The target was a Sel1 repeat family protein.

Target sequence: MTRQDFNHLERTAKKLIGDGNVVDAIKIYLFMSDGDASLDAGYLGERLGICYEQLGDLHAAKYWYGRAVEENPEVRLEAAQAYERLSNVGIDHLV

Starting antibody Fv, with heavy (HC) and light (LC) chains each numbered sequentially: VH: QVQLVQSGAEVKKPGASVKVSCKASGYTSSNSVYNWMRQAPGQGLEWMGWIFQLLLTTKYADKFQGRVTFTLDTSISTAYMELSRLRSDDTAVYYCARNNPDYKHSYYWGQGTLVTVSS VL: DVVMTQSPLSLPVTLGQPASISCRSSQSVLQFNGDTYLHWYLQKPGQSPQLLIYKVSNRASGVPDRFSGSGSGTDFTLKISRVEAEDVGVYYCMQNLHSPYTFGQGTKLEIK

Predicted complex (target, then binder):
């Protein structure tokens, strides 16, 4: 995937989020992630975590925040904080 | 205030292993990242990798993959770097460095540990 | 690997005069979110490195305002408006966006 393609998909996903269509934004970020095992230094994992958290799927959110920090914890500070927050509230007890 | 205190200098023969410790004092945080760097005499800085405290995950520079292991004992706030199959060109000062996630853009370096590898 | 190339490697400066150090990266260190992960360190004689500038232009705590950083894309500059005796040491640029994290070769600043 070229950087031009990356930028176009990213702008589309952000527009969808702004329009309230988080589900379709997730589909775009998952597509971008399939083409990049590094998740762009964990950026795509952070974006997926935010999206799933907005949907209320906290297990998926925690998973993707974890993937983000696994790539570069020095760069993914917000994902690390979110991962710890979700770990501390015991999301395993949520249905 | 955070300080990083490293173990003392070591002299090793080729083929041996060395384990350098890095004790953090002051506070604990699960979001800390410990980086390891080295600096050969008269040379520049070289990144070896990191260990992320929260997940205990590691990343090693390819050059060291297979020879280096990072571990962390959170009960005593101490990170460890073990380098095996030492060669004379592993002679360097080894540094640990750690972020402080509670204070933006605060980075603390240990005092360094000289490892000398000679026959 | 991202290669960080510094210029000059040796920088003799008269006290009170300005100094400028260039750093060029072989790849962009700009994250899509707009942050640029280019940092400057100073290693004074006999000491551990210390952070001077993070993310191109932000001074670390306790760093005098005579130090400034600038740049974009792959070209970055550290400036010292008036060199003081305490500024002697080796300056490194460093990037931590791409694995492996990489440093420049170092620029040795000394008083002539």
């Amino acid at each position: 995937m070229t950087r031009q393609d990356f930028n176009h998909l990213e702008r589309t996903a952000k527009k969808l989020i702004g329009d309230g269509n988080v589900v379709d934004a997730i589909k775009i970020y998952l597509f971008m992630s399939d083409g990049d095992a590094s998740l762009d230094a964990g950026y795509l994992g952070e974006r997926l975590g935010i999206c799933y958290e907005q949907l209320g799927d906290l297990h998926a959110a925690k998973y993707w925040y974890g993937r983000a920090v696994e790539e570069n914890p020095e760069v993914r500070l917000e994902a690390a904080q979110a991962y710890e927050r979700l770990s501390n509230v015991g999301i395993d007890h949520l249905v | 205030q955070v300080q990083l205190v490293q173990s003392g200098a070591e002299v090793k023969k080729p083929g041996a292993s060395v384990k350098v410790s890095c004790k953090a004092s002051g506070y604990t945080s699960s979001n800390s990242v410990y980086n390891w760097m080295r600096q050969a005499p008269g040379q520049g800085l070289e990144w070896m990798g990191w260990i992320f405290q929260l997940l205990l995950t590691t990343k090693y520079a390819d050059k060291f993959q297979g020879r280096v292991t990072f571990t962390l004992d959170t009960s005593i706030s101490t990170a460890y770097m073990e380098l095996s199959r030492l060669r004379s060109d592993d002679t360097a000062v080894y540094y640990c460095a750690r972020n402080n996630p509670d204070y933006k853009h605060s980075y603390y370096w240990g005092q360094g540990t000289l490892v000398t590898v000679s026959s | 690997d991202v290669v960080m190339t510094q210029s000059p490697l040796s920088l003799p400066v008269t006290l009170g005069q300005p100094a400028s150090i260039s750093c060029r990266s072989s790849q962009s260190v700009l994250q899509f979110n707009g942050d640029t992960y280019l940092h400057w360190y100073l290693q004074k004689p006999g000491q551990s490195p210390q952070l001077l500038i993070y993310k191109v232009s932000n001074r670390a705590s306790g760093v005098p305002d005579r130090f400034s950083g600038s740049g974009s894309g792959t070209d970055f500059t550290l400036k010292i408006s008036r060199v003081e005796a305490e500024d002697v040491g080796v300056y490194y640029c460093m990037q931590n966006l791409h694995s492996p994290y990489t440093f420049g070769q170092g620029t040795k600043l000394e008083i002539k």

Every structure and effect reported here was computed rather than measured.

## Step 1: HC Leu54Phe

Our calculations indicated that HC Leu54Phe strongly disfavored complex formation with the target. In the starting design, this CDR-H2 leucine rested against Tyr83 and Glu84 on a target helix. The variant could not be placed reliably on the target, so its contacts were unknown. A rigid aromatic ring may have been too bulky for the space the leucine occupied. Leucine was kept.

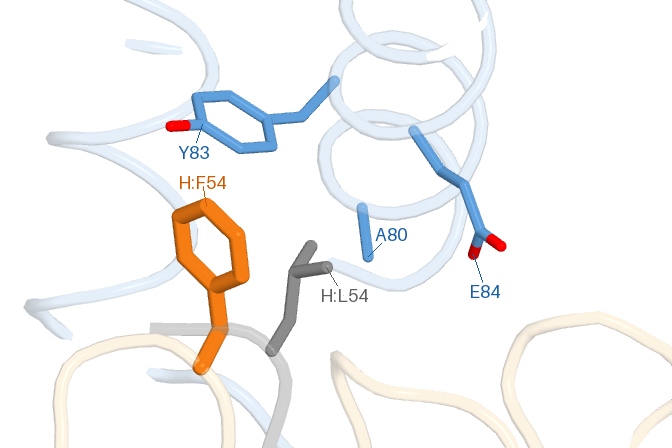
HC Leu54Phe, with the old side chain in gray, the new one in orange, and target Ala80, Tyr83 and Glu84 in blue. In every panel, a dashed line is a polar contact in that particular model; a bond that most other predictions lack is treated as absent in the text.

## Step 2: HC Leu55Lys

In the HC Leu55Lys variant, the predicted interaction with the target was preserved. Like the leucine, the lysine lay against target Tyr83, and it also reached target Glu70 to form a salt bridge. Charged groups must shed water to pair up, a cost that may have canceled the benefit here. The starting design remained the best design so far.

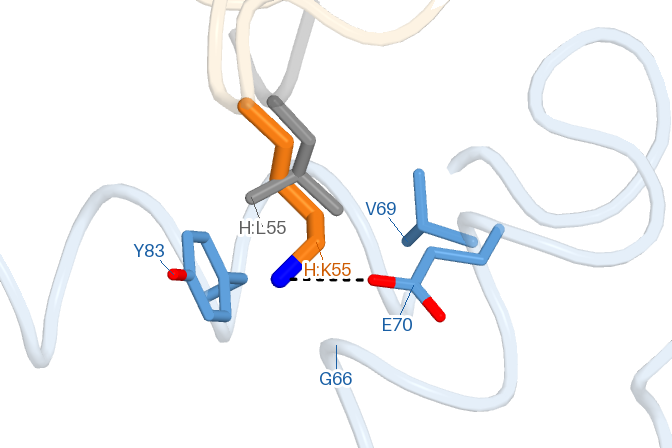
HC Leu55Lys with target Val69, Glu70 and Tyr83.

## Step 3: HC Ser30Asn and Leu55Val

After HC Ser30Asn and HC Leu55Val, predicted affinity for the target was sharply reduced. The serine, in CDR-H1, had formed a hydrogen bond with target Glu84, and the leucine had touched target Tyr83. No dependable binding geometry emerged for the variant. The longer asparagine might have misplaced the hydrogen bond, or the shorter valine might have fallen short of the tyrosine, but the two effects could not be separated. Neither substitution was kept.

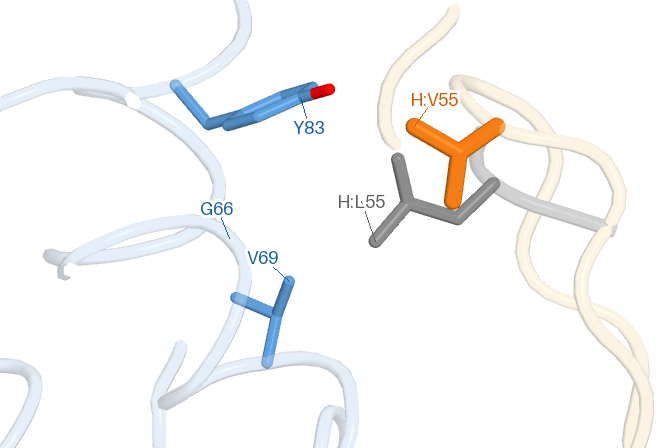
HC Leu55Val with target Gly66, Val69 and Tyr83.

## Step 4: HC Phe52Glu

With HC Phe52Glu, modeled binding deteriorated greatly relative to the best design so far. The CDR-H2 phenylalanine had covered target Val69 and Pro73, a nonpolar patch where a helix gave way to a loop. The variant's position on the target was too uncertain to assign contacts. A carboxylate would be a poor partner for these two side chains, which offer it neither a positive charge nor a hydrogen bond. Phenylalanine stayed.

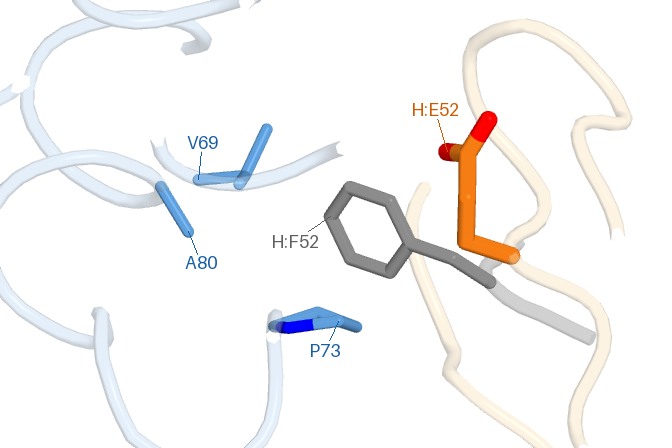
HC Phe52Glu, laid onto the earlier design's pose, with target Val69, Pro73 and Ala80.

## Step 5: HC Trp50Tyr and LC Phe32Trp

The calculations indicated that HC Trp50Tyr and LC Phe32Trp together were neutral toward complex formation. The tyrosine took over the original tryptophan's contact with target Pro73. In CDR-L1, the new tryptophan retained the phenylalanine's contacts with target Phe6 and Asn7, extended to Arg3 and Tyr43, and formed a hydrogen bond with Asp40.

Elsewhere, HC Asn99 and LC Tyr101 gained interactions with target Glu74, while LC Gln31 exchanged its hydrogen bond to target Arg76 for simple packing. The added contacts brought no net predicted benefit, although opposing effects of the two substitutions could not be excluded. Both were set aside.

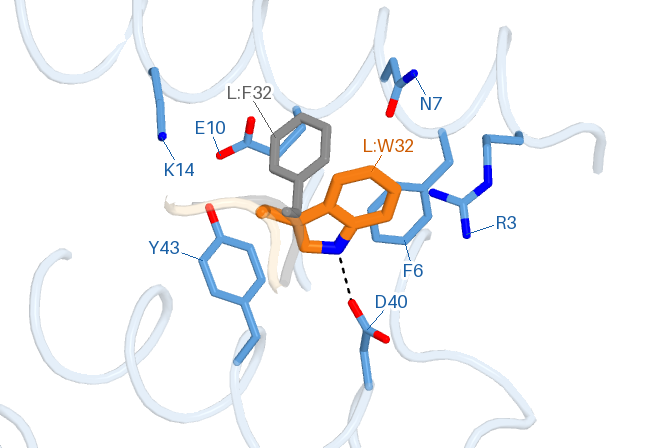
LC Phe32Trp with target Arg3, Phe6, Asn7, Asp40 and Tyr43.

## Step 6: LC Gln31Tyr and Tyr37Ile

In the variant carrying LC Gln31Tyr and LC Tyr37Ile, the computed interaction was severely weakened. The glutamine had linked two target loops through hydrogen bonds to the Asp40 backbone and to Arg76, while the original tyrosine had leaned on target Val75. The variant yielded no trustworthy model of the complex. Losing the polar link, shortening the reach toward Val75, or both could have been responsible. The original CDR-L1 residues were retained.

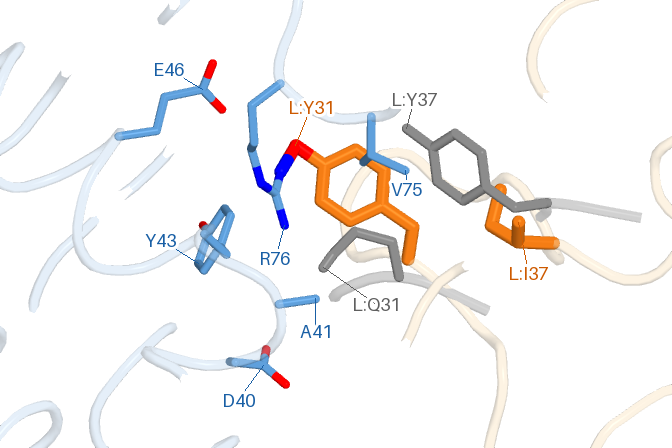
LC Gln31Tyr and Tyr37Ile with target Asp40, Tyr43, Val75 and Arg76.

## Step 7: LC His98Tyr

After LC His98Tyr, predicted affinity for the target was greatly improved. The CDR-L3 histidine had made no stable contact with the target, whereas the tyrosine formed a hydrogen bond with target Asp40 and packed against Ala41. Its longer reach probably let it engage a loop that the histidine could not hold.

The gain came even though LC Gln31 lost its hydrogen bond to the target Asp40 backbone and LC Tyr101 lost its packing against target Glu74. This variant became the best design so far.

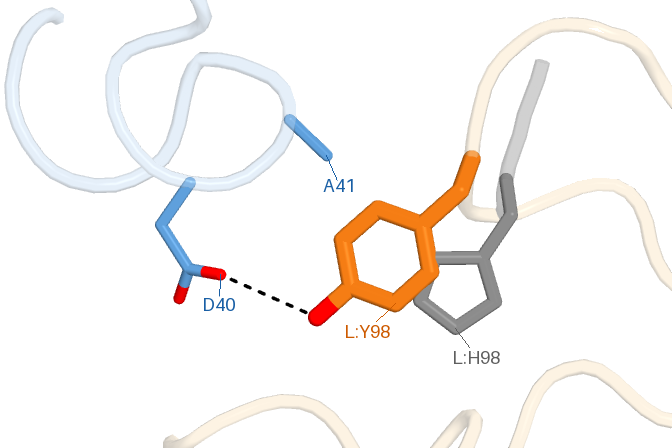
LC His98Tyr with target Asp40 and Ala41.

## Step 8: LC Phe32Gly

With LC Phe32Gly, modeled binding was essentially unchanged from the best design so far. In that design, the phenylalanine touched target Phe6, Asn7, Glu10 and Tyr43. Glycine gave up those contacts and instead made a hydrogen bond from its backbone to target Lys14, while LC Leu97 lost contact with target Val75. Either the ring contributed little despite its many neighbors, or the new bond compensated for it. The substitution was not adopted in this step.

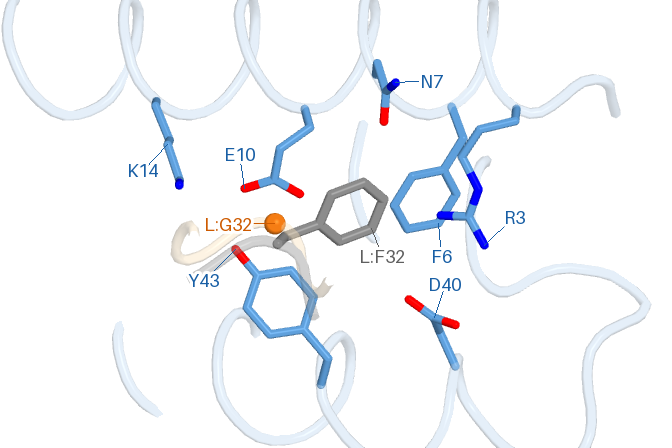
LC Phe32Gly with target Phe6, Asn7, Glu10, Lys14 and Tyr43.

## Step 9: LC Tyr98Phe

Our calculations indicated that LC Tyr98Phe disfavored complex formation. The tyrosine had engaged target Asp40 and Ala41, but the phenylalanine held no consistent contact with the target. Because the two side chains differ only by a hydroxyl, this comparison suggested that the hydrogen bond to Asp40 mattered and also helped seat the ring against Ala41. Tyrosine was retained.

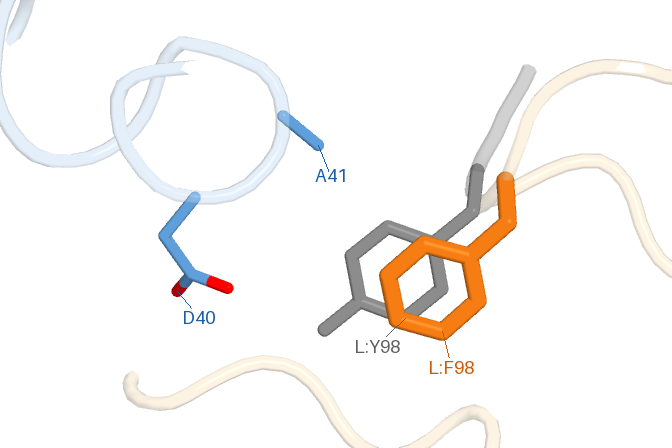
LC Tyr98Phe with target Asp40 and Ala41.

## Step 10: HC Asn31Leu

In the HC Asn31Leu variant, the predicted interaction with the target was strengthened. This CDR-H1 asparagine had been hydrogen-bonded to target Glu84 at the start, but in the best design so far it only grazed Ala80, Gln81 and Glu84. Leucine packed against all three, although LC Leu97 lost its contact with target Val75.

The alanine methyl group and the methylene groups of glutamine and glutamate can form a nonpolar surface on an otherwise polar helix, which plausibly suited leucine. The substitution was carried forward alongside LC His98Tyr.

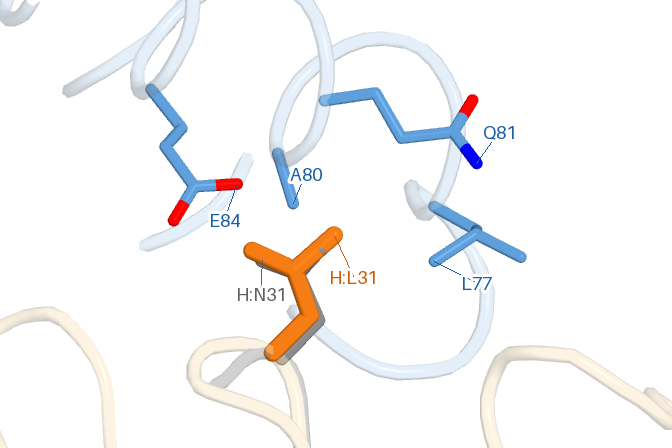
HC Asn31Leu with target Leu77, Ala80, Gln81 and Glu84.

## Step 11: HC Phe52Tyr

Computed affinity after HC Phe52Tyr was reduced. The tyrosine covered target Val69 and Pro73 as the phenylalanine had, but HC Leu31 lost its packing against target Gln81 and Glu84. LC Leu97 regained contact with target Val75. Accommodating the hydroxyl may have shifted the neighboring CDR-H1, and together with the glutamate variant, this result pointed to a preference for a fully nonpolar side chain. Phenylalanine was kept.

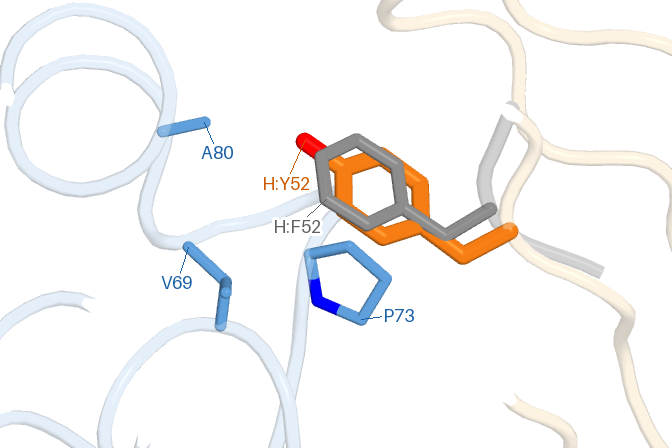
HC Phe52Tyr with target Val69, Pro73 and Ala80.

## Step 12: LC Phe32Gly and Asp35Asn

With LC Phe32Gly and LC Asp35Asn, predicted binding improved over the best design so far. Glycine again traded the ring's contacts for a backbone hydrogen bond to target Lys14, and neither aspartate nor asparagine at LC position 35 made a lasting target contact. Other CDR-L1 residues became more engaged: LC Gln31 recovered its hydrogen bond to the target Asp40 backbone, LC Asn33 packed against target Tyr43, and LC Tyr37 formed a hydrogen bond with target Arg76.

Added flexibility and the removal of a negative charge may together have let the loop settle. Glycine alone had been neutral in an earlier background, but the asparagine was never tested alone, so the gain could be assigned only to the pair. Both were carried forward.

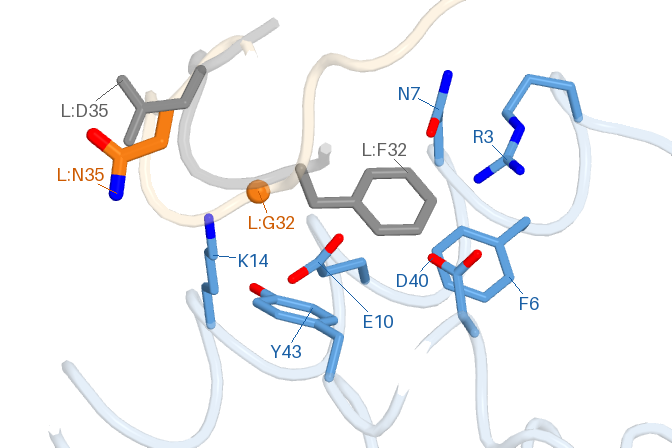
LC Phe32Gly and Asp35Asn with target Phe6, Glu10, Lys14, Asp40 and Tyr43.

## Step 13: HC Leu55Phe

HC Leu55Phe was calculated to be neutral toward complex formation. The phenylalanine kept the leucine's contact with target Tyr83 and spread onto Val69 and Glu70. HC Leu31 also reached target Leu77, but HC Lys59 lost a hydrogen bond to the target Glu71 backbone, which may have offset the extra packing. As with lysine, a larger side chain at this position was tolerated without benefit, and leucine stayed.

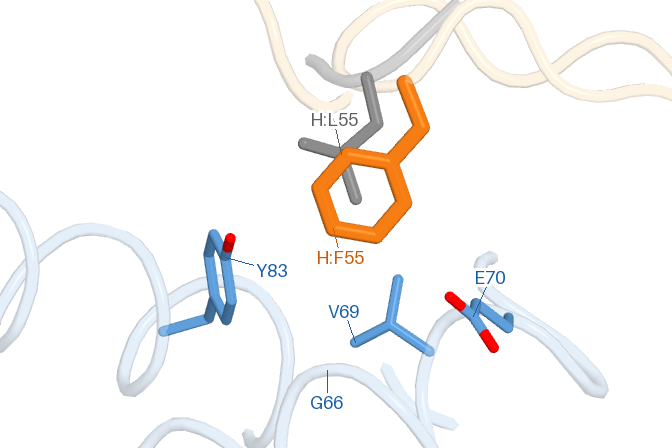
HC Leu55Phe with target Val69, Glu70 and Tyr83.

## Step 14: LC Leu97Gln

In the LC Leu97Gln variant, the modeled interaction was weakened. The backbone at this CDR-L3 position kept its hydrogen bond to target Asn72, but the leucine's packing against target Ala41 disappeared. LC Tyr98 also stopped packing against target Asp40, and LC Tyr37 lost its bond to target Arg76, while LC Tyr101 gained contact with target Glu74. The polar glutamine was probably a poorer match for the alanine and a poorer support for its neighbors. It was not kept.

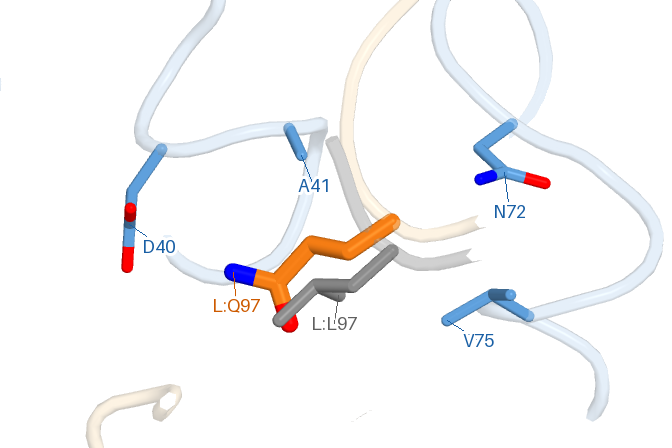
LC Leu97Gln with target Asp40, Ala41, Asn72 and Val75.

## Step 15: HC Leu31Lys and Val33Asn

After HC Leu31Lys and HC Val33Asn, expected affinity for the target was reduced. The lysine preserved the leucine's packing against target Ala80, Gln81 and Glu84 and added a salt bridge to Glu84. The asparagine preserved the valine's contacts with target Pro73 and Glu74 and added a hydrogen bond to Glu74. LC Tyr101 gained packing against target Asn72 and Glu74, while HC Lys59 lost its bond to the target Glu71 backbone.

These mostly added contacts did not explain the decline. One possibility was that partly burying two polar groups cost more than their new bonds returned. Neither substitution could be blamed individually, and both were discarded.

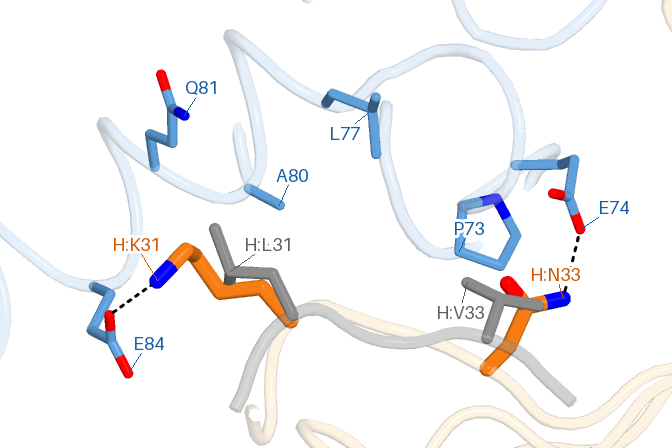
HC Leu31Lys and Val33Asn with target Pro73, Glu74, Ala80, Gln81 and Glu84.

## The best design overall

The highest-ranked design was the variant from step 12, carrying HC Asn31Leu with LC Phe32Gly, Asp35Asn and His98Tyr. It was predicted to bind far better than the starting design, and its interface was modeled with confidence.

Final sequence: VH: QVQLVQSGAEVKKPGASVKVSCKASGYTSSLSVYNWMRQAPGQGLEWMGWIFQLLLTTKYADKFQGRVTFTLDTSISTAYMELSRLRSDDTAVYYCARNNPDYKHSYYWGQGTLVTVSS VL: DVVMTQSPLSLPVTLGQPASISCRSSQSVLQGNGNTYLHWYLQKPGQSPQLLIYKVSNRASGVPDRFSGSGSGTDFTLKISRVEAEDVGVYYCMQNLYSPYTFGQGTKLEIK

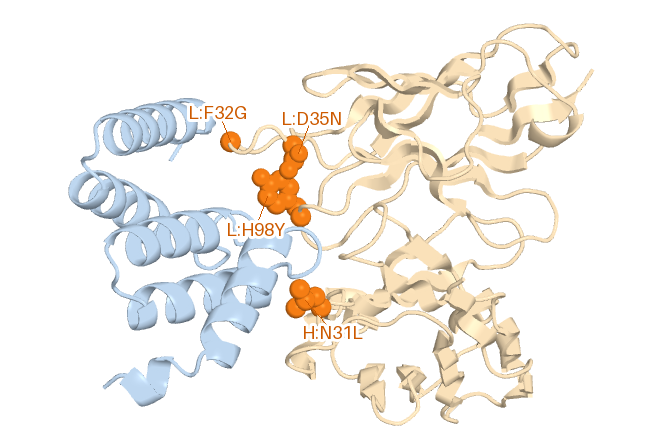
The whole final complex, with the target in pale blue, the binder in pale orange, and side chains that differ from the start as orange spheres.

## What the predictions favored

On the heavy chain, the predictions favored nonpolar side chains against the target surface running from Val69 to Glu84. These were phenylalanine at HC 52 over target Val69 and Pro73, and leucines at HC 31 and 54 along the target helix bearing Ala80 and Glu84. HC Val33 and Trp50 completed the packing around target Pro73, while HC Ser30, Asn35 and Lys59 supplied polar partners for target Glu84, Glu74 and Glu71, respectively. None of these five was varied alone.

On the light chain, the predictions favored well-placed hydrogen bonds to the target's loops. Tyrosine at LC 98 gave the largest gain and, in the final model, bonded to both Asp40 and Arg3 of the target. Beside it, a nonpolar leucine at LC 97 suited target Ala41, and the CDR-L3 backbone and LC Tyr101 held target Asn72. In CDR-L1, the preferred arrangement kept LC Gln31 and Tyr37 around target Arg76 and paired glycine at LC 32 with asparagine at LC 35.

The predictions argued against a charge or hydroxyl at HC 52, phenylalanine at HC 54, glutamine at LC 97 and removal of the LC Tyr98 hydroxyl. They also disfavored the paired substitutions tried at HC 30 and 55, HC 31 and 33, and LC 31 and 37. Variants with larger side chains at HC 55 or LC 32 added contacts without improving predicted binding, so the match between a side chain and its patch of target was a better guide than the number of contacts it made.